# A nanobody against the plasmid stabilization protein ParE

The starting design is a 121-residue nanobody (VHH) that sets all three CDR loops against a largely helical face of ParE from Sphingomonadales. The structures and effects on binding described here come from computer prediction, so they are presumably sensible estimates, but none has been measured.

Target: MPEGYASELQRRCVIHLVLRPRARRDLANIWLYTADRWGTDHADAYVASINAEMDRILAFPQSGSRVVGLPDDYRKIRSGSHRAIYRWTDAELIVVRVVHAREDVAEDWATE

Starting design: QVQLQESGGGLVQAGGSLRLSCTYSGQTSSILKVGWFRQAPGKERETVATINFFIGLTQYADAVKGRFTISRDNAKDTVYLEMNSLKPEDTAVYYCASLLSSDRRGEYDNWGQGTQVTVSS

Here is the predicted structure of the unmutated complex.
Amino acid sequence: MPEGYASELQRRCVIHLVLRPRARRDLANIWLYTADRWGTDHADAYVASINAEMDRILAFPQSGSRVVGLPDDYRKIRSGSHRAIYRWTDAELIVVRVVHAREDVAEDWATE
Amino acid sequence: QVQLQESGGGLVQAGGSLRLSCTYSGQTSSILKVGWFRQAPGKERETVATINFFIGLTQYADAVKGRFTISRDNAKDTVYLEMNSLKPEDTAVYYCASLLSSDRRGEYDNWGQGTQVTVSS
């Protein structure tokens, strides 16, 4: 990308990463489980990798895969053994859930 | 780059309270965690409390659980350490430090200059 284009893209990427309460609980539970098994440094690094993946897609939210059974503005993306389910607006990328990669997502989001 | 500045240290009698502030600036969107650390003369630096900026999880050293509270005010770009029921053993230089979301080893790379806390009997 041209240098000027990259600078303007950075300024236009003002959408904020937001965690719904259930997603925040999901991540806290993932952290606790990971810390119990492999220590707090590993848990921090693992959760940081999920955060980094979400940050990476802020500029291109449609890059995730469609979620069967959910509206078209919902996507999923994998990080490690987990999958983040998100949607977006012009202002926000909203993480709805963070679930284990083998979990069926459609049933979980309907209760929140 | 992230800059950190501590304030709020001082002299207090045992049983008293202090609130430390850690104001952060610069590329603050890259911060994953902020921690409070302390070092007494002749001792190794130890973790006191941490707060995760992404998920909000807090953690405390056993020696301070129930007495200290870490919190964040996003509007003021400040992390606080509320220290209650202070003991002479809490006497140390207190540092805040940040862990960046890009750090792969869990190492705190940005440190404040420290603030002295002295608890007299």

Residues are numbered sequentially along each chain, not by an antibody scheme. In CDR1, Leu32 lies against the target's Asp44 and Ala48, and Lys33 forms a salt bridge with the same Asp44, which Leu99 of CDR3 also touches. In CDR2, Phe54 meets the target's Leu19, Leu27, Val47 and Asn51. The binder's Ile55, Leu57 and Gln59 gather around the target's Trp31, with Ile55 also reaching its Leu27.

Each variant is built on and compared with the working design, the best one so far.

## CDR2 and the target's Trp31

Q59K replaces the binder's glutamine lying against the target's Trp31. The change is predicted to make binding much worse. No reliable pose emerges, so the cause is uncertain, although a charged tip may be poorly accommodated here.

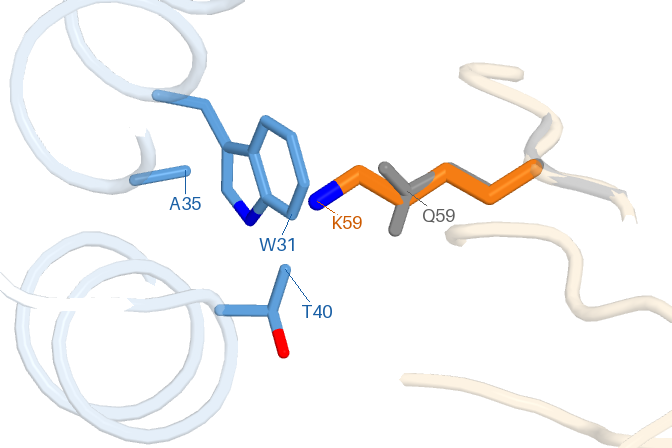
Q59K laid onto the earlier pose near the target's Trp31, Ala35 and Thr40, with the old side chain gray, the new one orange and target residues blue. Throughout, dashed lines are the polar contacts of just the one model drawn; the text goes by what most predictions agree on, which may be fewer bonds.

N52I alters a CDR2 asparagine that only grazes the target's Asp44. This variant should bind far more tightly, and it becomes the working design. Ile52 now rests on the target's Trp31, and the binder's Leu57 gains contact with the target's Ala28. Replacing a polar amide with hydrocarbon probably covers the indole ring better.

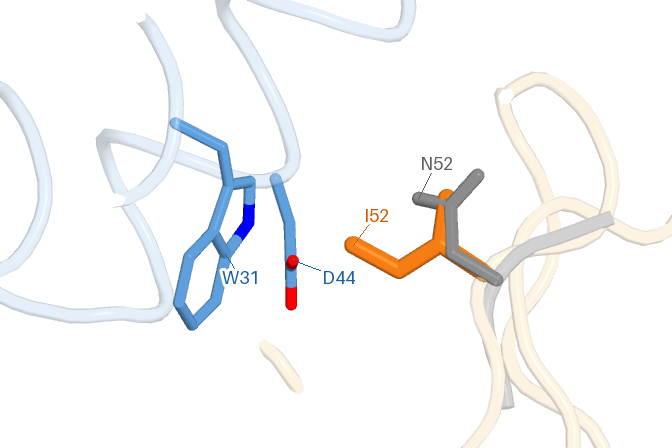
N52I with the target's Trp31 and Asp44.

L57Y puts tyrosine in place of the leucine touching the target's Ala28 and Trp31. The variant is expected to perform much worse than the working design. It has no dependable placement, perhaps because a rigid ring cannot follow the contour that leucine fits.

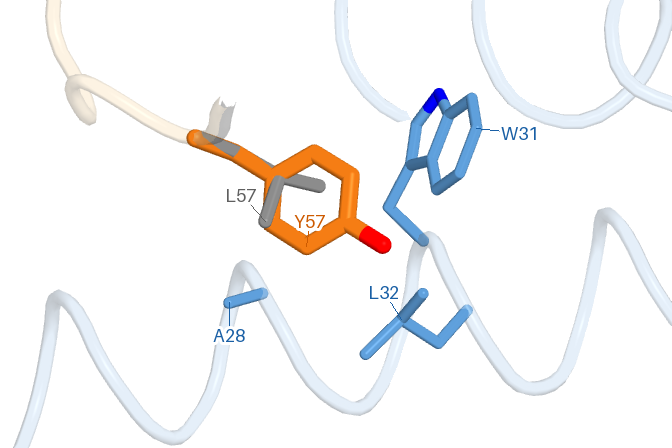
L57Y laid onto the earlier pose near the target's Ala28, Trp31 and Leu32.

I52L swaps the isoleucine on the target's Trp31 for its isomer. The result is a weaker predicted binder. Leu52 only brushes the target's Trp31, Asp44 and Val47, and contact with its Ala28 passes from the binder's Leu57 to Ile55. Branching pattern seems to matter as well as hydrophobicity.

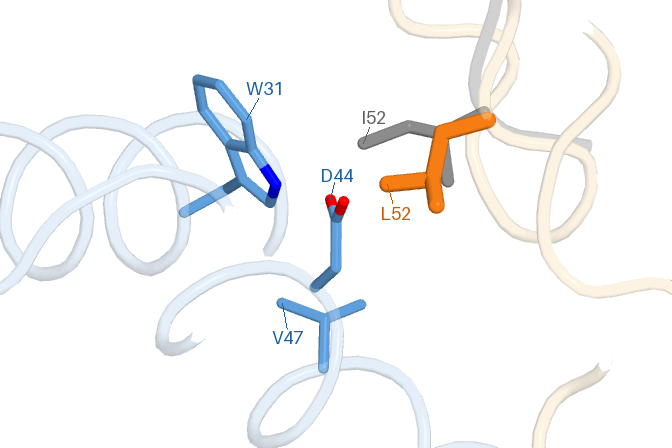
I52L with the target's Trp31, Asp44 and Val47.

Consider Q59N, which shortens the glutamine beside the target's Trp31 by one methylene. Computed affinity is lowered. Asn59 scarcely reaches the ring, probably because it offers less nonpolar surface.

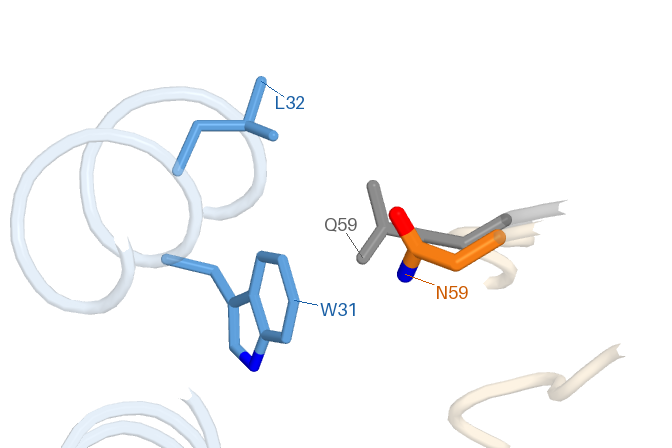
Q59N with the target's Trp31 and Leu32.

## The hydrophobic patch and its surroundings

K33L+F54W changes two binder residues. Lys33 pairs with the target's Asp44, while Phe54 in the working design lies among the target's Leu17, Leu19, Leu27, Val47, Asn51 and Met54. Predicted engagement is sharply reduced, and no credible pose is found. Leucine cannot form the salt bridge, a plausible cost, but this variant cannot separate the two changes.

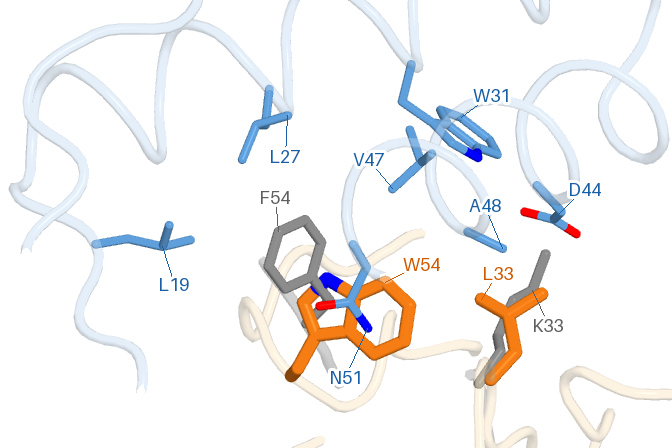
K33L+F54W laid onto the earlier pose near target residues including Leu19, Leu27, Asp44 and Val47.

L57I moves the branch point of the side chain touching the target's Ala28 and Trp31. It makes predicted binding much worse. Ile57 retains both partners, and the backbone of the binder's Phe54 even gains a hydrogen bond to the target's Arg24, so the contacts do not explain the loss.

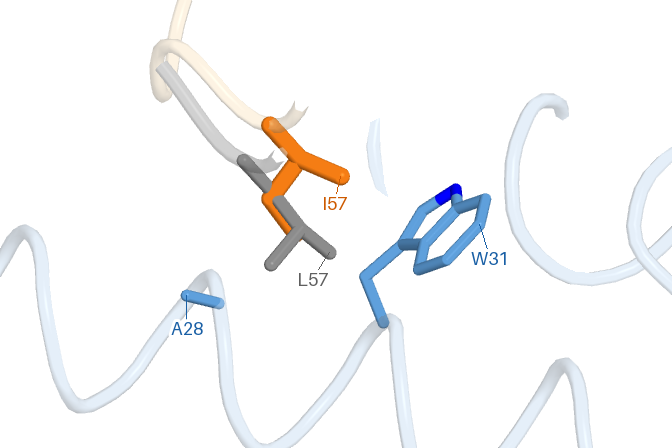
L57I with the target's Ala28 and Trp31.

F54Y+S101V adds a hydroxyl to the ring in the target's hydrophobic patch and replaces a CDR3 serine that skims the target's Ala48. The variant should bind far less tightly than the working design. Its pose is unresolved. Burying a hydroxyl among nonpolar side chains could be costly, though the valine may also be responsible.

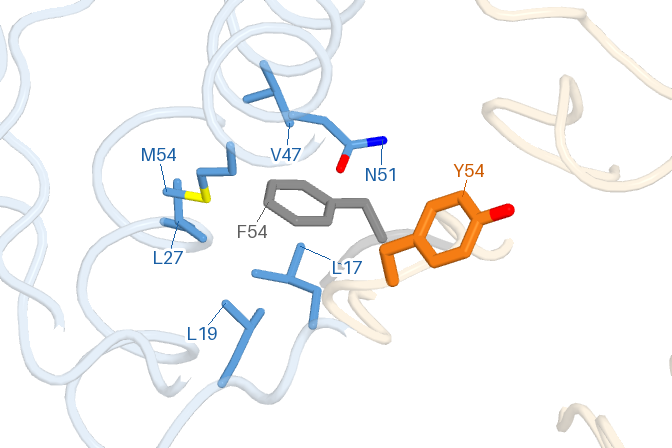
F54Y laid onto the earlier pose near the target's Leu17, Leu19, Leu27, Val47, Asn51 and Met54.

L99F enlarges the CDR3 leucine resting against the target's Asp44. This variant is predicted to perform worse. Phe99 makes only glancing contact with that aspartate, suggesting that a flat ring fits less well here.

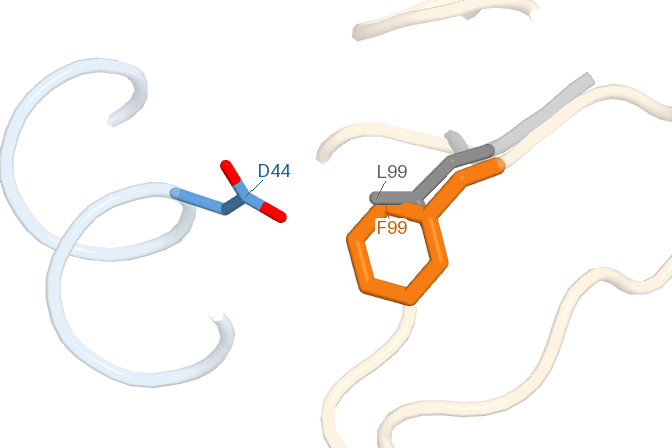
L99F with the target's Asp44.

Q59T puts threonine in place of the glutamine on the target's Trp31. The variant is an equivalent binder in the prediction, and the working design keeps glutamine. Thr59 preserves the contact, perhaps supplying through its methyl group the nonpolar surface that asparagine lacks.

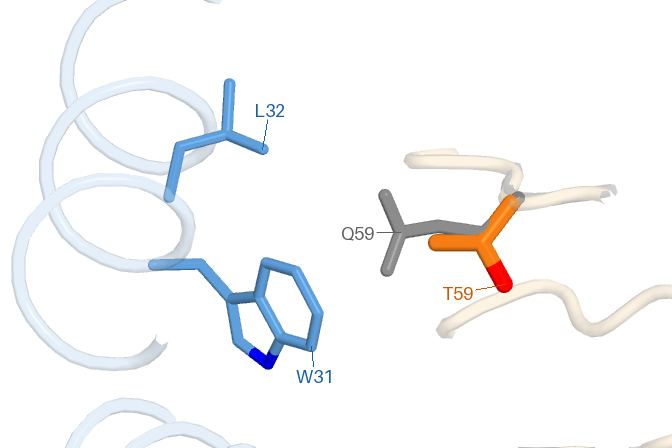
Q59T with the target's Trp31 and Leu32.

F54I removes the binder's aromatic ring from the hydrophobic patch. Modelled affinity falls steeply. Ile54 makes a backbone hydrogen bond to the target's Arg24 but, of its former partners, keeps only Asn51. The binder's Ile55 picks up the target's Ala28, while Leu57 moves from there to the target's Leu32. Isoleucine appears too small to span the patch.

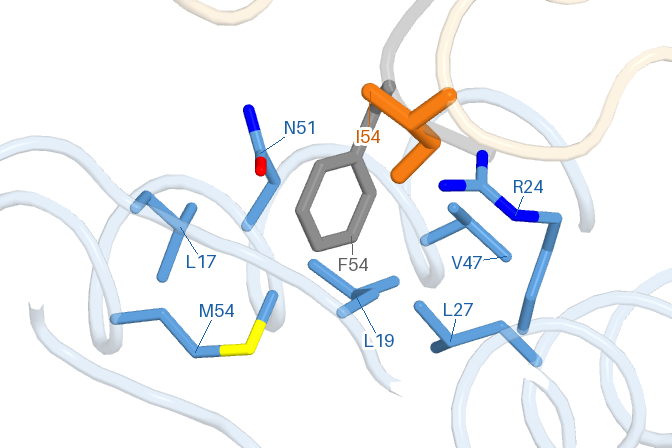
F54I with target residues including Leu19, Arg24, Leu27, Val47 and Asn51.

I55R introduces arginine where the binder's isoleucine touches the target's Leu27. Engagement is expected to be greatly reduced. The variant finds no trustworthy pose; a long cation may suit neither that leucine nor the target's nearby Arg24.

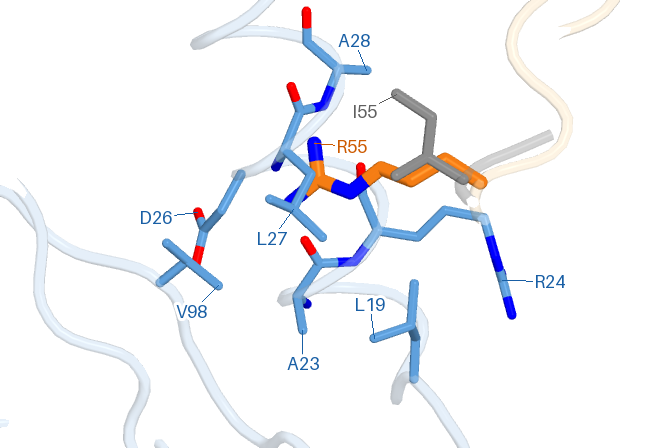
I55R laid onto the earlier pose near target residues including Leu19, Arg24, Leu27 and Ala28.

Q59Y offers the target's Trp31 an aromatic neighbor in place of glutamine. The change makes predicted binding worse. Tyr59 holds no consistent contact with the target. Across the variants at this position, keeping a compact, uncharged side chain against the indole seems to be what counts.

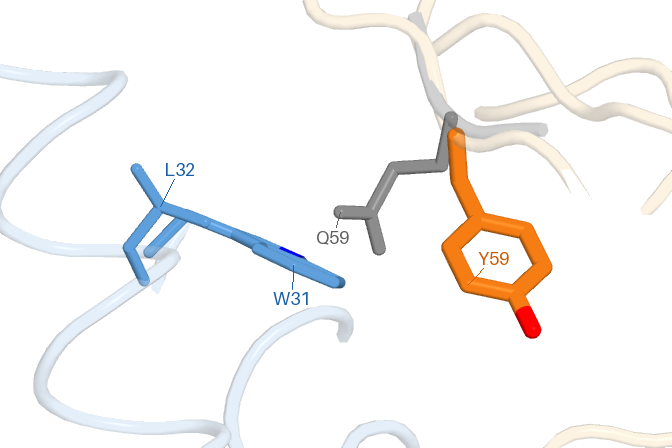
Q59Y with the target's Trp31 and Leu32.

F54W+S101R enlarges the ring in the hydrophobic patch and replaces the serine skimming the target's Ala48 with arginine. This variant should bind more tightly, and both changes enter the working design. Trp54 keeps the partners of phenylalanine and adds the target's Ile50, while Arg101 forms a salt bridge with the target's Asp55. Either or both could supply the gain. Since tryptophan is accommodated here, suspicion for the earlier K33L+F54W result falls on the loss of Lys33.

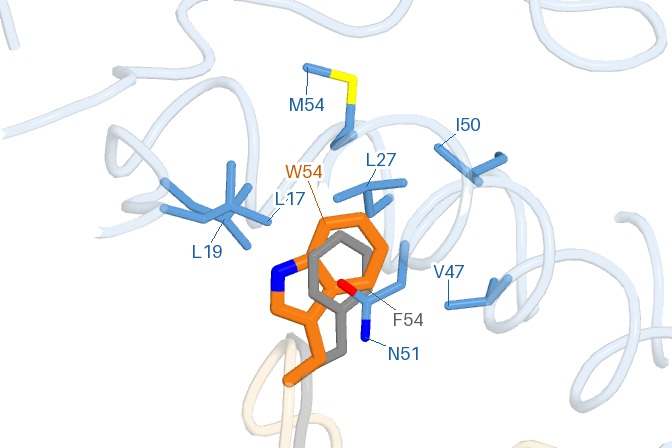
F54W with the target's Leu17, Leu19, Leu27, Val47, Ile50, Asn51 and Met54.

W54S reduces the binder's tryptophan, which spans the patch from the target's Leu17 to its Ile50 and Met54, to a small polar residue. The variant is predicted to perform far worse. No convincing pose remains even with Arg101 present, which suggests that the large ring anchors the interface.

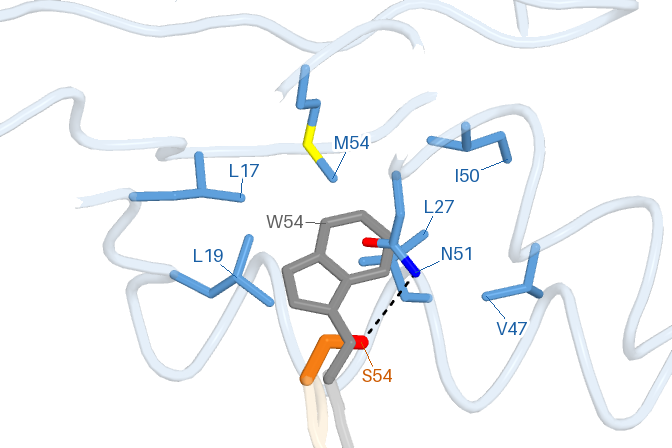
W54S laid among target residues including Leu17, Leu19, Leu27, Val47, Ile50 and Met54.

## The helix around the target's Asp44

L32F enlarges the CDR1 leucine lying against the target's Asp44 and Ala48. The variant is a stronger predicted binder and becomes the working design. Phe32 retains both contacts and extends to the target's Val47, probably covering more of the helix's nonpolar surface.

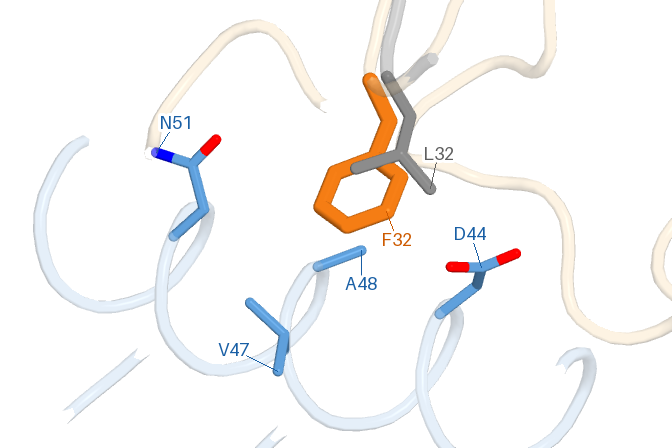
L32F with the target's Asp44, Val47, Ala48 and Asn51.

Consider I52F+G106L, which enlarges both the isoleucine on the target's Trp31 and a CDR3 glycine just within reach of its Asp41. Computed affinity is greatly lowered. Phe52 still meets Trp31, and Leu106 gains the target's Ala45 and Ala48. However, the binder's Leu99 leaves the target's Asp44, and Ile55 loses a backbone hydrogen bond that the working design makes to the target's Arg24. Added bulk at either site may shift the loops.

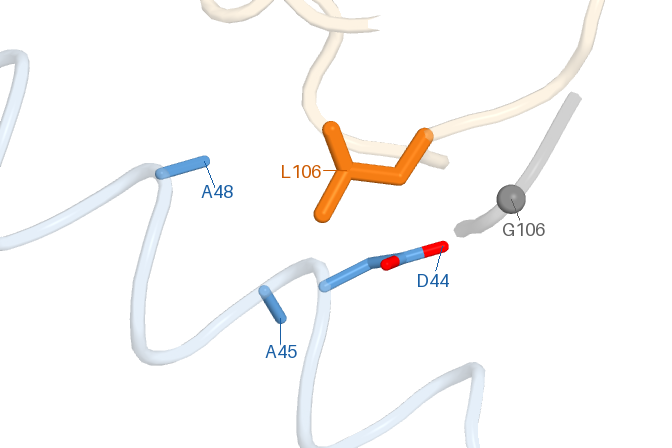
G106L, with the old binder laid onto the new pose, near the target's Asp44, Ala45 and Ala48.

D103Y replaces a CDR3 aspartate that lightly touches the target's Ala45. Predicted engagement is comparable to that of the working design, and the change is not carried forward. Tyr103 finds no lasting partner, although the binder's Arg101 gains contact with the target's Asn51. Position 103 probably lies at the margin of the interface.

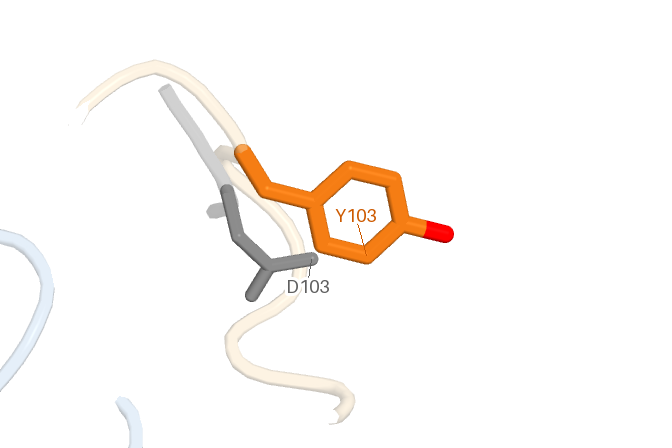
D103Y, with no target residue close enough to be drawn.

## The assembled interface

The best design overall carries L32F+N52I+F54W+S101R. It is predicted to bind far better than the starting design, with a confidently modelled interface.

Final design: QVQLQESGGGLVQAGGSLRLSCTYSGQTSSIFKVGWFRQAPGKERETVATIIFWIGLTQYADAVKGRFTISRDNAKDTVYLEMNSLKPEDTAVYYCASLLRSDRRGEYDNWGQGTQVTVSS

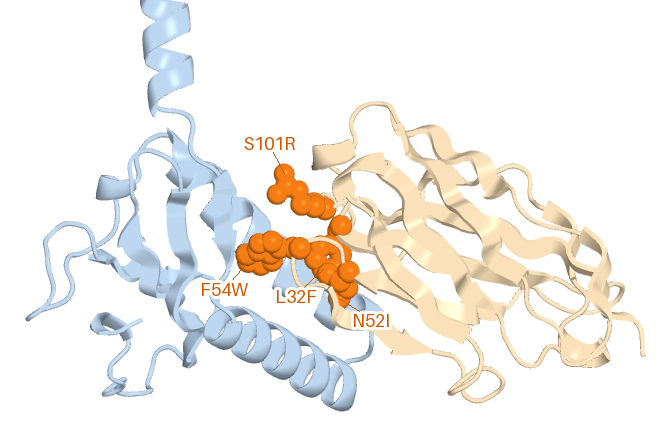
The whole final complex, with the target pale blue, the binder pale orange and side chains that differ from the start as orange spheres.

## What ParE wants from a binder

The predictions favor a large aromatic residue at binder position 54, spread over the target's Leu17, Leu19, Leu27, Val47, Ile50 and Met54. Phenylalanine serves, and tryptophan serves in the best design, whereas isoleucine and serine fare much worse. Beside it, Ile55 covers the target's Leu27 and should not give way to arginine.

Around the target's Trp31, the predictions favor closely matched shapes: isoleucine at binder position 52, leucine at 57, and glutamine or threonine at 59. Even swaps between leucine and isoleucine are costly at 52 and 57. Tyrosine is disfavored at 57 and 59, as are lysine and asparagine at 59.

Along the helix bearing the target's Asp44, they favor phenylalanine at binder position 32 but leucine at 99. The best design also pairs Lys33 with the target's Asp44 and Arg101 with its Asp55, although neither salt bridge is tested alone. Added bulk appears useful where it extends existing packing, and best avoided where it displaces contacts already in place.